# Fitting a Minibinder to a Bacillus DDE Domain-Containing Protein

A surface that combines an exposed strand edge, greasy helical faces and scattered charges poses a mixed chemical problem: its partner must pair with backbone, cover nonpolar groups and compensate any polar atoms it takes out of water. Here that surface belonged to a DDE domain-containing protein from Bacillus, possibly a single domain of it, and the partner was an 82-residue minibinder.

Target sequence: MGYFKGKQFKKDIILVAVGYYCRFSLSYRDISEILRERGISVHPTTIMHWVHEYGNLIYQIWKKKNKTSQSSWHLDATYIKVKGVWSYLYRAIYNYGHTLDFQLRKTRDYQAAYAFMKRLVKSFGEPTVLTTDKAPALLCAFKKLRKEGLYKETMHCTVKYRNNLIE

Starting binder: MELEFEGTENVSADIEIVKKGDTYTVYIEFYREEGDEEVLIGEKKIKLTGYTLEEVDKFVPMYLVIAAMSNKEWNEIVKEIL

Backbone model:
């Protein structure tokens, strides 16, 4: 808990900029303009660097305050062939690459997704962020579970990846 | 559009990650659940030039956690750094 001589003023500005970028719909250029209005000349590229460096610092502190199983989960369902039979492997991974759970099921419907997600939260508590693909069954299962009082403090993030867009 | 919400209660994010050349662009739409409907409450576009997919996959959760921090949680962490 020390006194930070000669650095306090600059750290305050940096953290304000990182907060603006991450917690508001502001671009690096918008933030550069806001700071310039207050007499602080900072290029948007510098703000980008601050977000990467100090955003990671903030995140590491946050992770220490929150146990790994309660931070960020990735959940998917992969179609695999087991002894000649095609099945769906549901898998949940937390943000250190460790597997939380997996379950093999014949179907990839709403009931399969619901059962797996309910087992996860009952077994491991609630994550801050749950990341899945955009499968309707997962979306519906999450919404149902939330209405039942589970995953109440969880942001459900759905992700789609695209490569090589032709414009 | 203002992107301001505290915590993750009734919030979801719809994310699309697009690679073009050496740049990943992350498109994020934040929604708040209101009854049986979802209302758009914020948007974010993040460009990551020269990043590998692994680096993008690390950046996105970091960003989402910080975006979702309550004011109390944000202030406590910032005070530790200062």
């Amino acid at each position: 808990m020390g006194y930070f001589k000669g650095k306090q003023f600059k750290k305050d500005i940096i953290l304000v900029a990182v907060g603006y970028y991450c917690r508001f719909s502001l671009s690096y250029r918008d933030i550069s303009e806001i700071l310039r209005e207050r007499g602080i000349s900072v290029h948007p590229t510098t703000i980008m660097h601050w977000v990467h460096e100090y955003g990671n610092l903030i995140y590491q502190i946050w992770k220490k305050k929150n146990k790994t199983s309660q931070s960020s989960w990735h959940l998917d369902a992969t179609y695999i062939k087991v002894k000649g039979v095609w099945s769906y492997l549901y898998r949940a991974i937390y943000n250190y690459g460790h597997t939380l759970d997996f379950q093999l099921r014949k179907t990839r419907d709403y009931q399969a997704a619901y059962a797996f997600m309910k087992r996860l939260v009952k077994s491991f508590g609630e994550p801050t962020v749950l990341t899945t693909d955009k499968a309707p069954a997962l979306l519906c299962a999450f919404k149902k579970l939330r209405k039942e009082g589970l995953y109440k403090e969880t942001m459900h993030c759905t992700v789609k990846y695209r490569n090589n867009l032709i414009e | 559009m203002e992107l301001e919400f505290e915590g993750t209660e009734n919030v979801s994010a719809d994310i699309e990650i697009v690679k073009k050349g050496d740049t990943y662009t992350v498109y994020i739409e934040f929604y708040r659940e209101e009854g049986d409907e979802e209302v758009l409450i914020g948007e974010k576009k993040i460009k990551l030039t020269g990043y590998t997919l692994e680096e993008v996959d690390k950046f996105v959760p970091m960003y989402l956690v910080i975006a979702a921090m309550s004011n109390k949680e944000w202030n406590e962490i910032v005070k530790e750094i200062l």

All structures and effects below came from a structural model and remain plausible but untested predictions.

The binder's first strand paired with the target's strand from His156 to Arg162, while its two helices lay against the target's helical surface. Each step mutated the running best, initially the starting binder. Mutated positions always belong to the binder, and their contact partners to the target.

## The helices and their flanking strands

The first step, A67K, replaced an alanine in the first helix that only grazed target Cys22 and Arg23. It was predicted to strengthen binding and was carried forward. Lys67 lay along Arg23 and hydrogen-bonded to its backbone, so reach probably mattered more than the like charges.

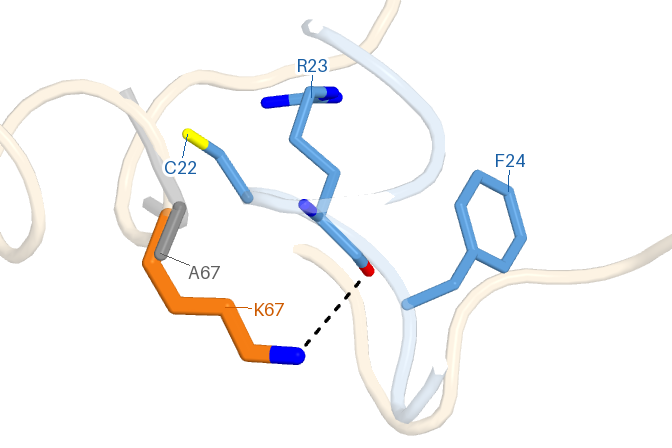
A67K beside target Cys22, Arg23 and Phe24, with the old side chain gray, the new one orange and the target's residues blue. Each close-up shows one of several predicted models, with close polar atoms joined by dashes; only those that persist from model to model count as bonds in the text.

Next came S12L, K58Y and I77K. Ser12 had skimmed Met155 and His156, Lys58 had rested on Tyr96, and Ile77 in the second helix had nestled among Ile58, Ile61, Trp62 and Lys65. By the model, this variant was far less likely to bind, and no reliable placement emerged. A charge in that largely greasy patch is a plausible cause, although no mutation was isolated.

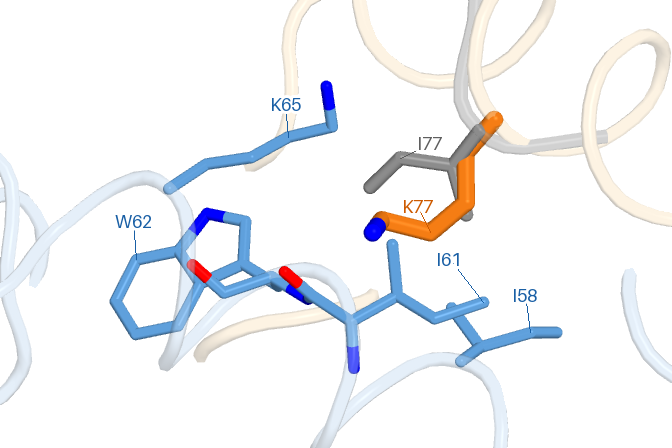
I77K, overlaid on the earlier design's pose, with target Ile58, Ile61, Trp62 and Lys65.

The following step combined E9K, E54K and V65I. Glu9, in a loop, had sat near the like charge of Glu153; Glu54 had no steady partner; and Val65, in the first helix, had touched Tyr59 and Trp62. Predicted binding strengthened, and all three were kept. Ile65 additionally reached Thr128 and Val129, while Lys9 removed the apparent repulsion. Either could have helped.

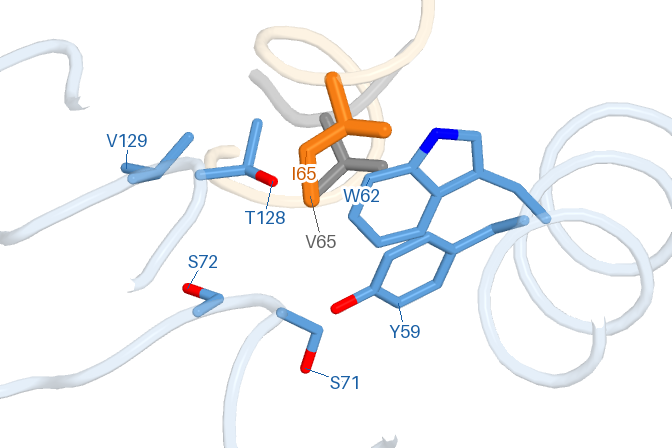
V65I among target Tyr59, Trp62, Thr128 and Val129.

E33D shortened a second-strand glutamate that had formed a salt bridge with Arg146. Predicted binding was essentially unchanged, and Glu33 stayed. The aspartate hardly reached Arg146, suggesting that this bridge contributed little.

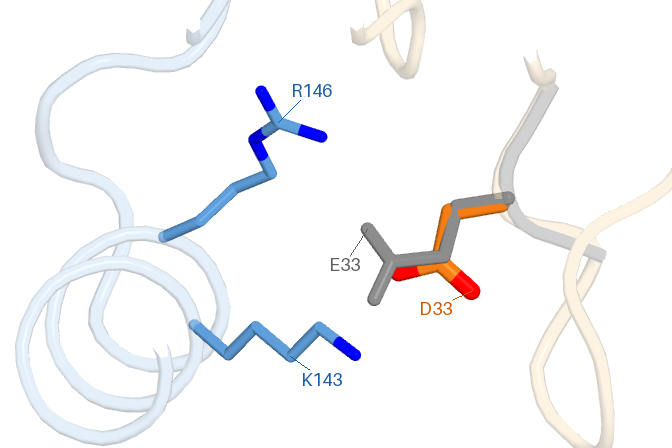
E33D near target Lys143 and Arg146.

## The strand edge and the first helix

I15W, E38D and N71W were then tried together. Ile15 had paired with the target's strand and touched Cys157 and Val159, Glu38 had bridged to Lys143, and Asn71 had hydrogen-bonded to Arg23. The model predicted much weaker binding. Backbone pairing and the salt bridge survived, but Trp15 lost Cys157, and Trp71 traded its hydrogen bond for contact with Arg23 and Phe24. Binder Ile17 and Leu53 also lost nearby contacts, perhaps because tryptophan crowded the strand edge.

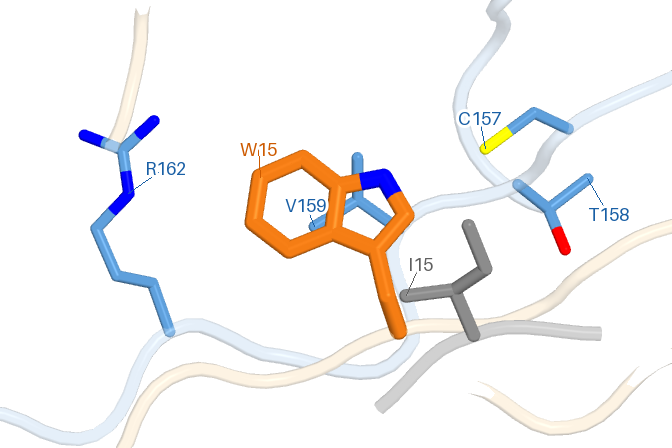
I15W against target Cys157, Thr158, Val159 and Arg162.

Another step introduced S12N, D57E and P61D. Ser12 had made only glancing contacts; in the first helix, Asp57 had hydrogen-bonded to Tyr96 and Tyr161, and Pro61 had leaned on Tyr96. This design was more likely to bind, by the model, and became the running best. Asn12 hydrogen-bonded to Arg146, Glu57 added packing against Tyr161, and Asp61 bonded to Tyr59 and Ser72 while touching His74 and Tyr96. A carboxylate can accept hydrogen bonds from such hydroxyls, as proline's side chain cannot, though the credit remained shared.

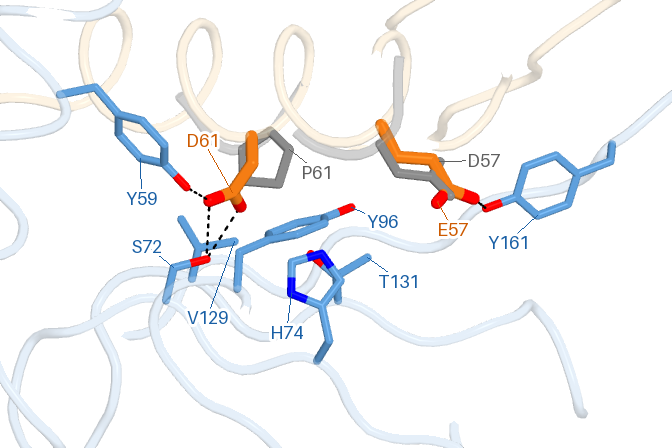
P61D and D57E with target Tyr59, Ser72, His74, Tyr96 and Tyr161.

A13M, G21P and K58F followed. Ala13 had paired with the target's strand beside Cys157, Gly21 had no lasting partner, and Lys58 had touched Tyr96. Modelled binding weakened. Met13 added Met155 and Phe58 added Asn56 and Tyr59, so the contacts at these positions did not explain the decline.

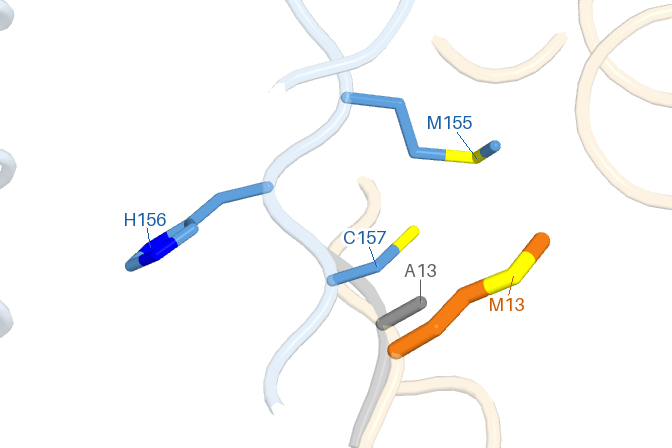
A13M beside target Met155, His156 and Cys157.

The next variant carried T8Y, K44I and M62K. Thr8 had bonded to the backbone of Glu153 and touched Thr128, Thr154 and Met155. Lys44 had bonded to the backbones of Tyr21 and Leu26, and Met62 had covered Gly55, Asn56 and Tyr59. The three were predicted to weaken binding greatly. Tyr8 retained only Met155, Ile44 could not supply lysine's hydrogen bonds, and Lys62 bonded to Asn56 but left Gly55. Lost backbone bonds and a partly buried charge may both have contributed.

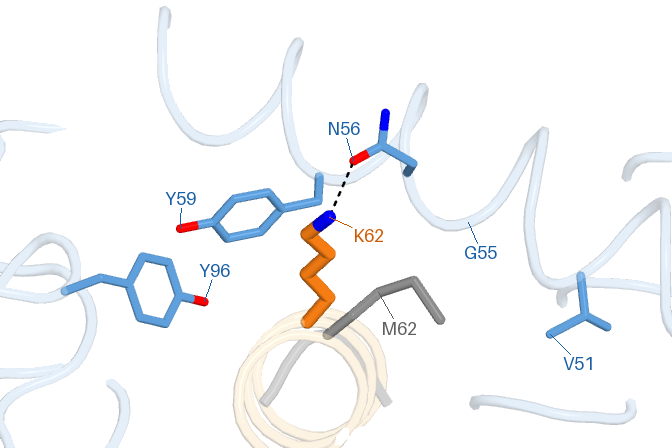
M62K near target Gly55, Asn56 and Tyr59.

## The first helix among the aromatic residues

N12S and E57D restored starting residues, alongside F59Y. Asn12 had bonded to Arg146, Glu57 to Tyr96 and Tyr161, and binder Phe59 had fitted against Tyr21, Val51 and His52. The model made this variant less likely to bind. Ser12 lost Arg146, Asp57 kept its bond to Tyr161 but not to Tyr96, and the new tyrosine only brushed its neighbours. Its hydroxyl may have fitted poorly, but the reversions could also account for the result.

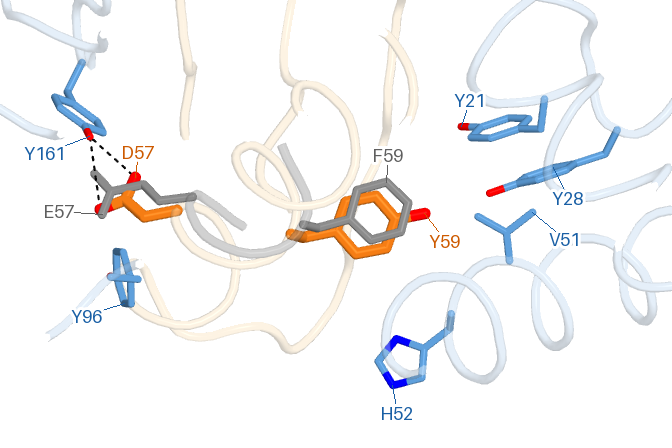
F59Y and E57D with target Tyr21, Val51, His52, Tyr96 and Tyr161.

E4I was combined with the reversions D61P and I65V. Glu4 had bonded to Ser25, Asp61 to Tyr59 and Ser72, and Ile65 had touched Tyr59, Trp62 and Val129. Predicted binding fell. Ile4 met Phe24 instead, Pro61 made no hydrogen bonds, and Val65 fell short of Val129, all consistent with a looser fit.

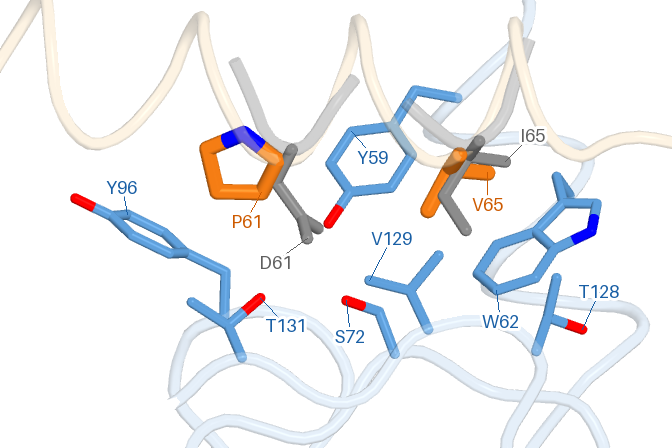
I65V and D61P among target Tyr59, Trp62, Ser72, Tyr96 and Val129.

I65R alone altered the same isoleucine between Tyr59, Trp62 and Val129. It was predicted to weaken binding. Arginine gained hydrogen bonds to Ser72 and Thr128 but lost Val129, and the new bonds probably did not repay the cost of shielding its charge from water.

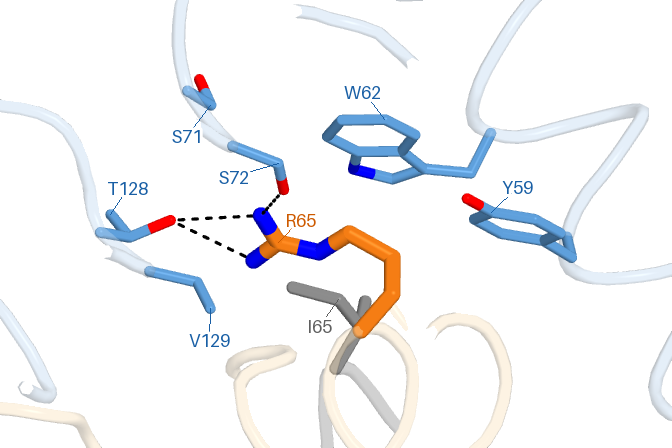
I65R with target Tyr59, Trp62, Ser72, Thr128 and Val129.

L64Y enlarged the neighbouring leucine, which had rested against Met155 and Cys157. By the model, binding became less likely. Tyrosine kept both partners and added Val129, but the binder's N-terminal region lost several contacts, so the ring may have shifted the overall fit.

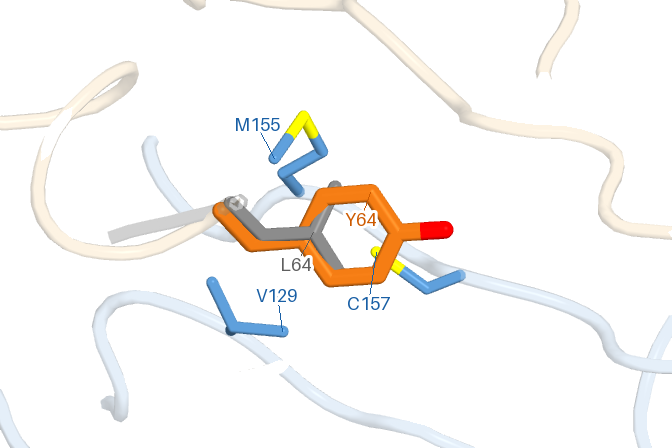
L64Y against target Val129, Met155 and Cys157.

D61H, I66V and V78A came next. Asp61 had bonded to Tyr59 and Ser72; Ile66 had touched Cys22, Arg23, Gly55 and Ile58; and Val78 had grazed Leu15. The computed result was weaker binding. His61 preserved both bonds but lost His74, Val66 no longer reached Gly55 or Ile58, and Ala78 still grazed Leu15. A gap at position 66 is one possible explanation.

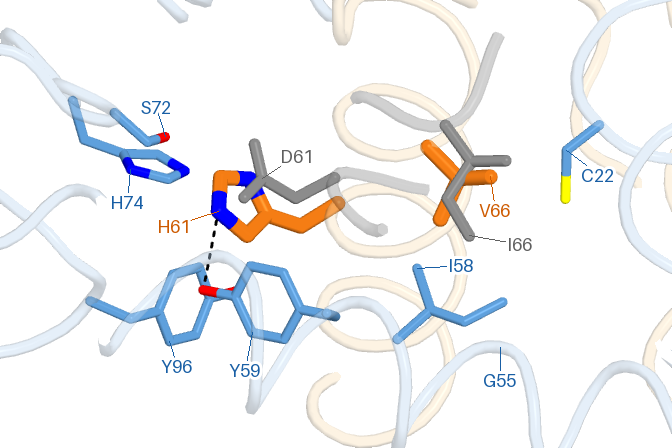
D61H and I66V with target Cys22, Gly55, Ile58, Tyr59, Ser72 and His74.

A further step joined K20L, I65N and E80D. Lys20 had skimmed Asn164, Ile65 had occupied its nonpolar niche, and Glu80 had bridged to Lys65. This combination was predicted to weaken binding. Leu20 met Glu167, Asp80 kept the bridge, and Asn65 retained isoleucine's neighbours while bonding to Tyr59 and Ser72. As with arginine, burying a polar group may have cost more than its bonds returned.

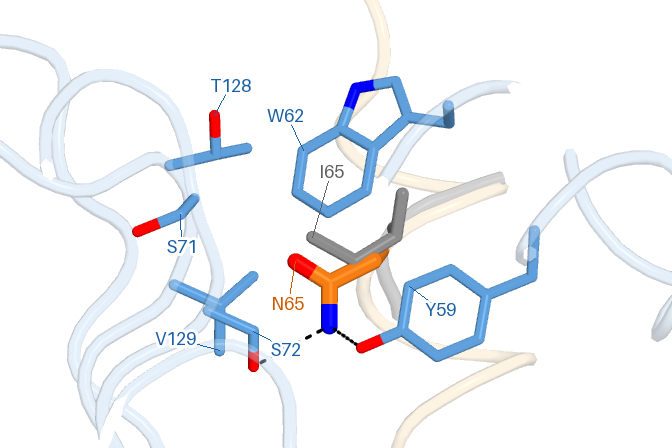
I65N among target Tyr59, Trp62, Ser72 and Val129.

## The second helix, the N-terminal loop and the hydroxyl cluster

I81L changed the branching of a second-helix residue that had contacted Leu15, Leu57 and Ile61. The model rated the variant less likely to bind. Leucine kept those partners and added Phe4, leaving no clear local explanation.

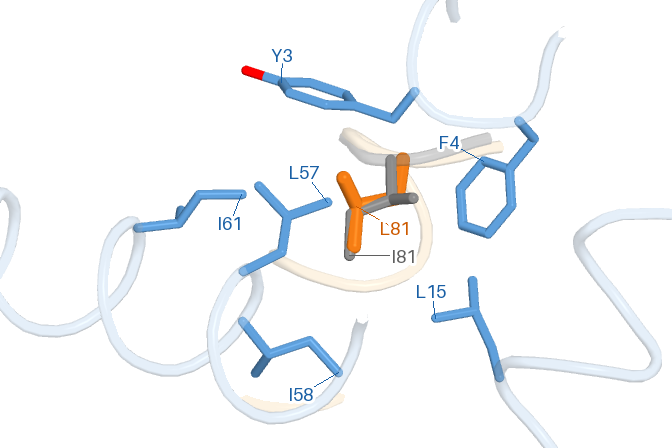
I81L with target Phe4, Leu15, Leu57 and Ile61.

K9Y replaced the loop lysine that had lain against Glu153. Predicted binding weakened. Tyrosine touched both Lys152 and Glu153, but could not offer the positive charge that probably suited the glutamate.

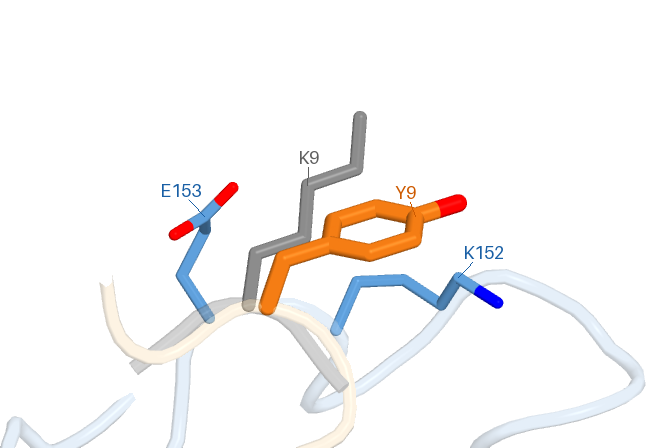
K9Y beside target Lys152 and Glu153.

D61R reversed the charge of the aspartate bonded to Tyr59 and Ser72. It was predicted to weaken binding. Arginine retained only contact with Tyr96, suggesting that it was too long, and chemically unsuited, to accept bonds from those hydroxyls.

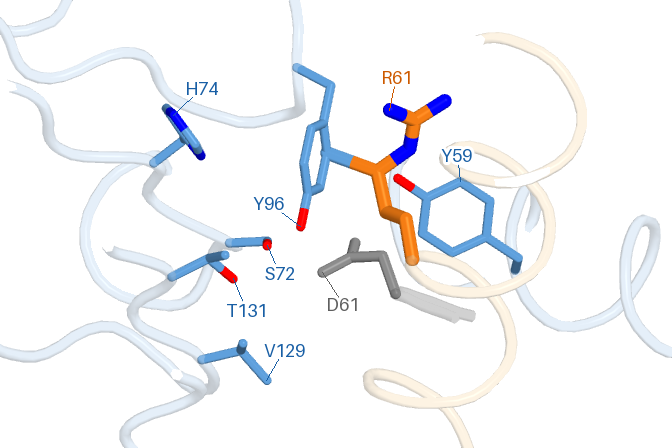
D61R near target Tyr59, Ser72, His74 and Tyr96.

K9Y and I81L were then combined with V18E. Lys9 had touched Glu153, Ile81 the patch around Leu15, and Val18 had brushed Arg162 and Asn164. By the model, the variant was less likely to bind. Tyr9 again added Lys152, Leu81 kept isoleucine's partners, and Glu18 bridged to Arg162, while binder Lys19 lost its backbone pairing there. The new bridge apparently could not offset two individually unfavorable mutations.

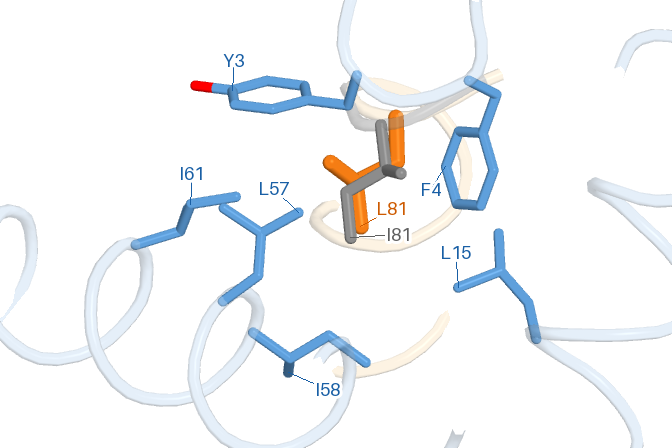
I81L among target Leu15, Leu57, Ile58 and Ile61.

## What the target asks of a binder

The best design carried E9K, S12N, E54K, D57E, P61D, V65I and A67K. It was predicted to bind far more strongly than the starting binder, with a confidently modelled interface.

Final binder: MELEFEGTKNVNADIEIVKKGDTYTVYIEFYREEGDEEVLIGEKKIKLTGYTLKEVEKFVDMYLIIKAMSNKEWNEIVKEIL

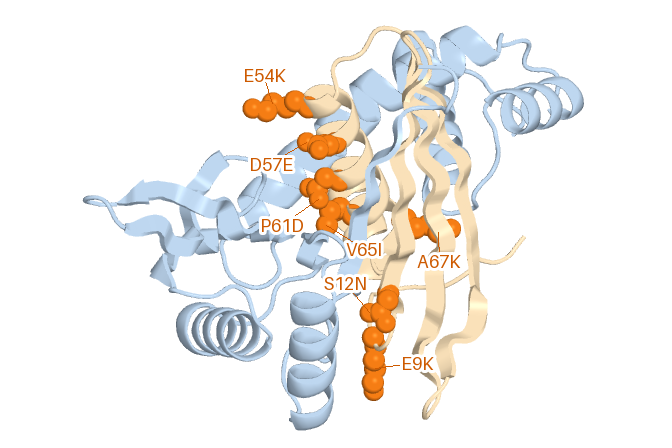
The final complex, with the target pale blue, the binder pale orange and the side chains that differ from the start as orange spheres.

The predictions favored a binder strand paired through positions 13, 15, 17 and 19, together with well-fitted nonpolar side chains on the helices. Single mutations supported binder Leu64 against target Met155 and Cys157, Ile65 among Tyr59, Trp62 and Val129, and Ile81 beside Leu15. Binder Phe59, Met62, Ile66 and Ile77 also appeared worth preserving, on the weaker evidence of combined mutations.

Among polar residues, the model favored a short acceptor, aspartate, at binder position 61 for the target's Tyr59 and Ser72 hydroxyls, a long lysine at 67 reaching the target's backbone and hydroxyl groups around Arg23 and Ser25, and lysine at 9 beside Glu153. Binder Thr8, Asn12, Lys44 and Glu57 supplied further hydrogen bonds, although their individual worth was not isolated.

The predictions argued against charged or polar groups in the greasy patches and against larger aromatic rings where smaller side chains already fitted. Extra contacts alone did not reliably improve predicted binding.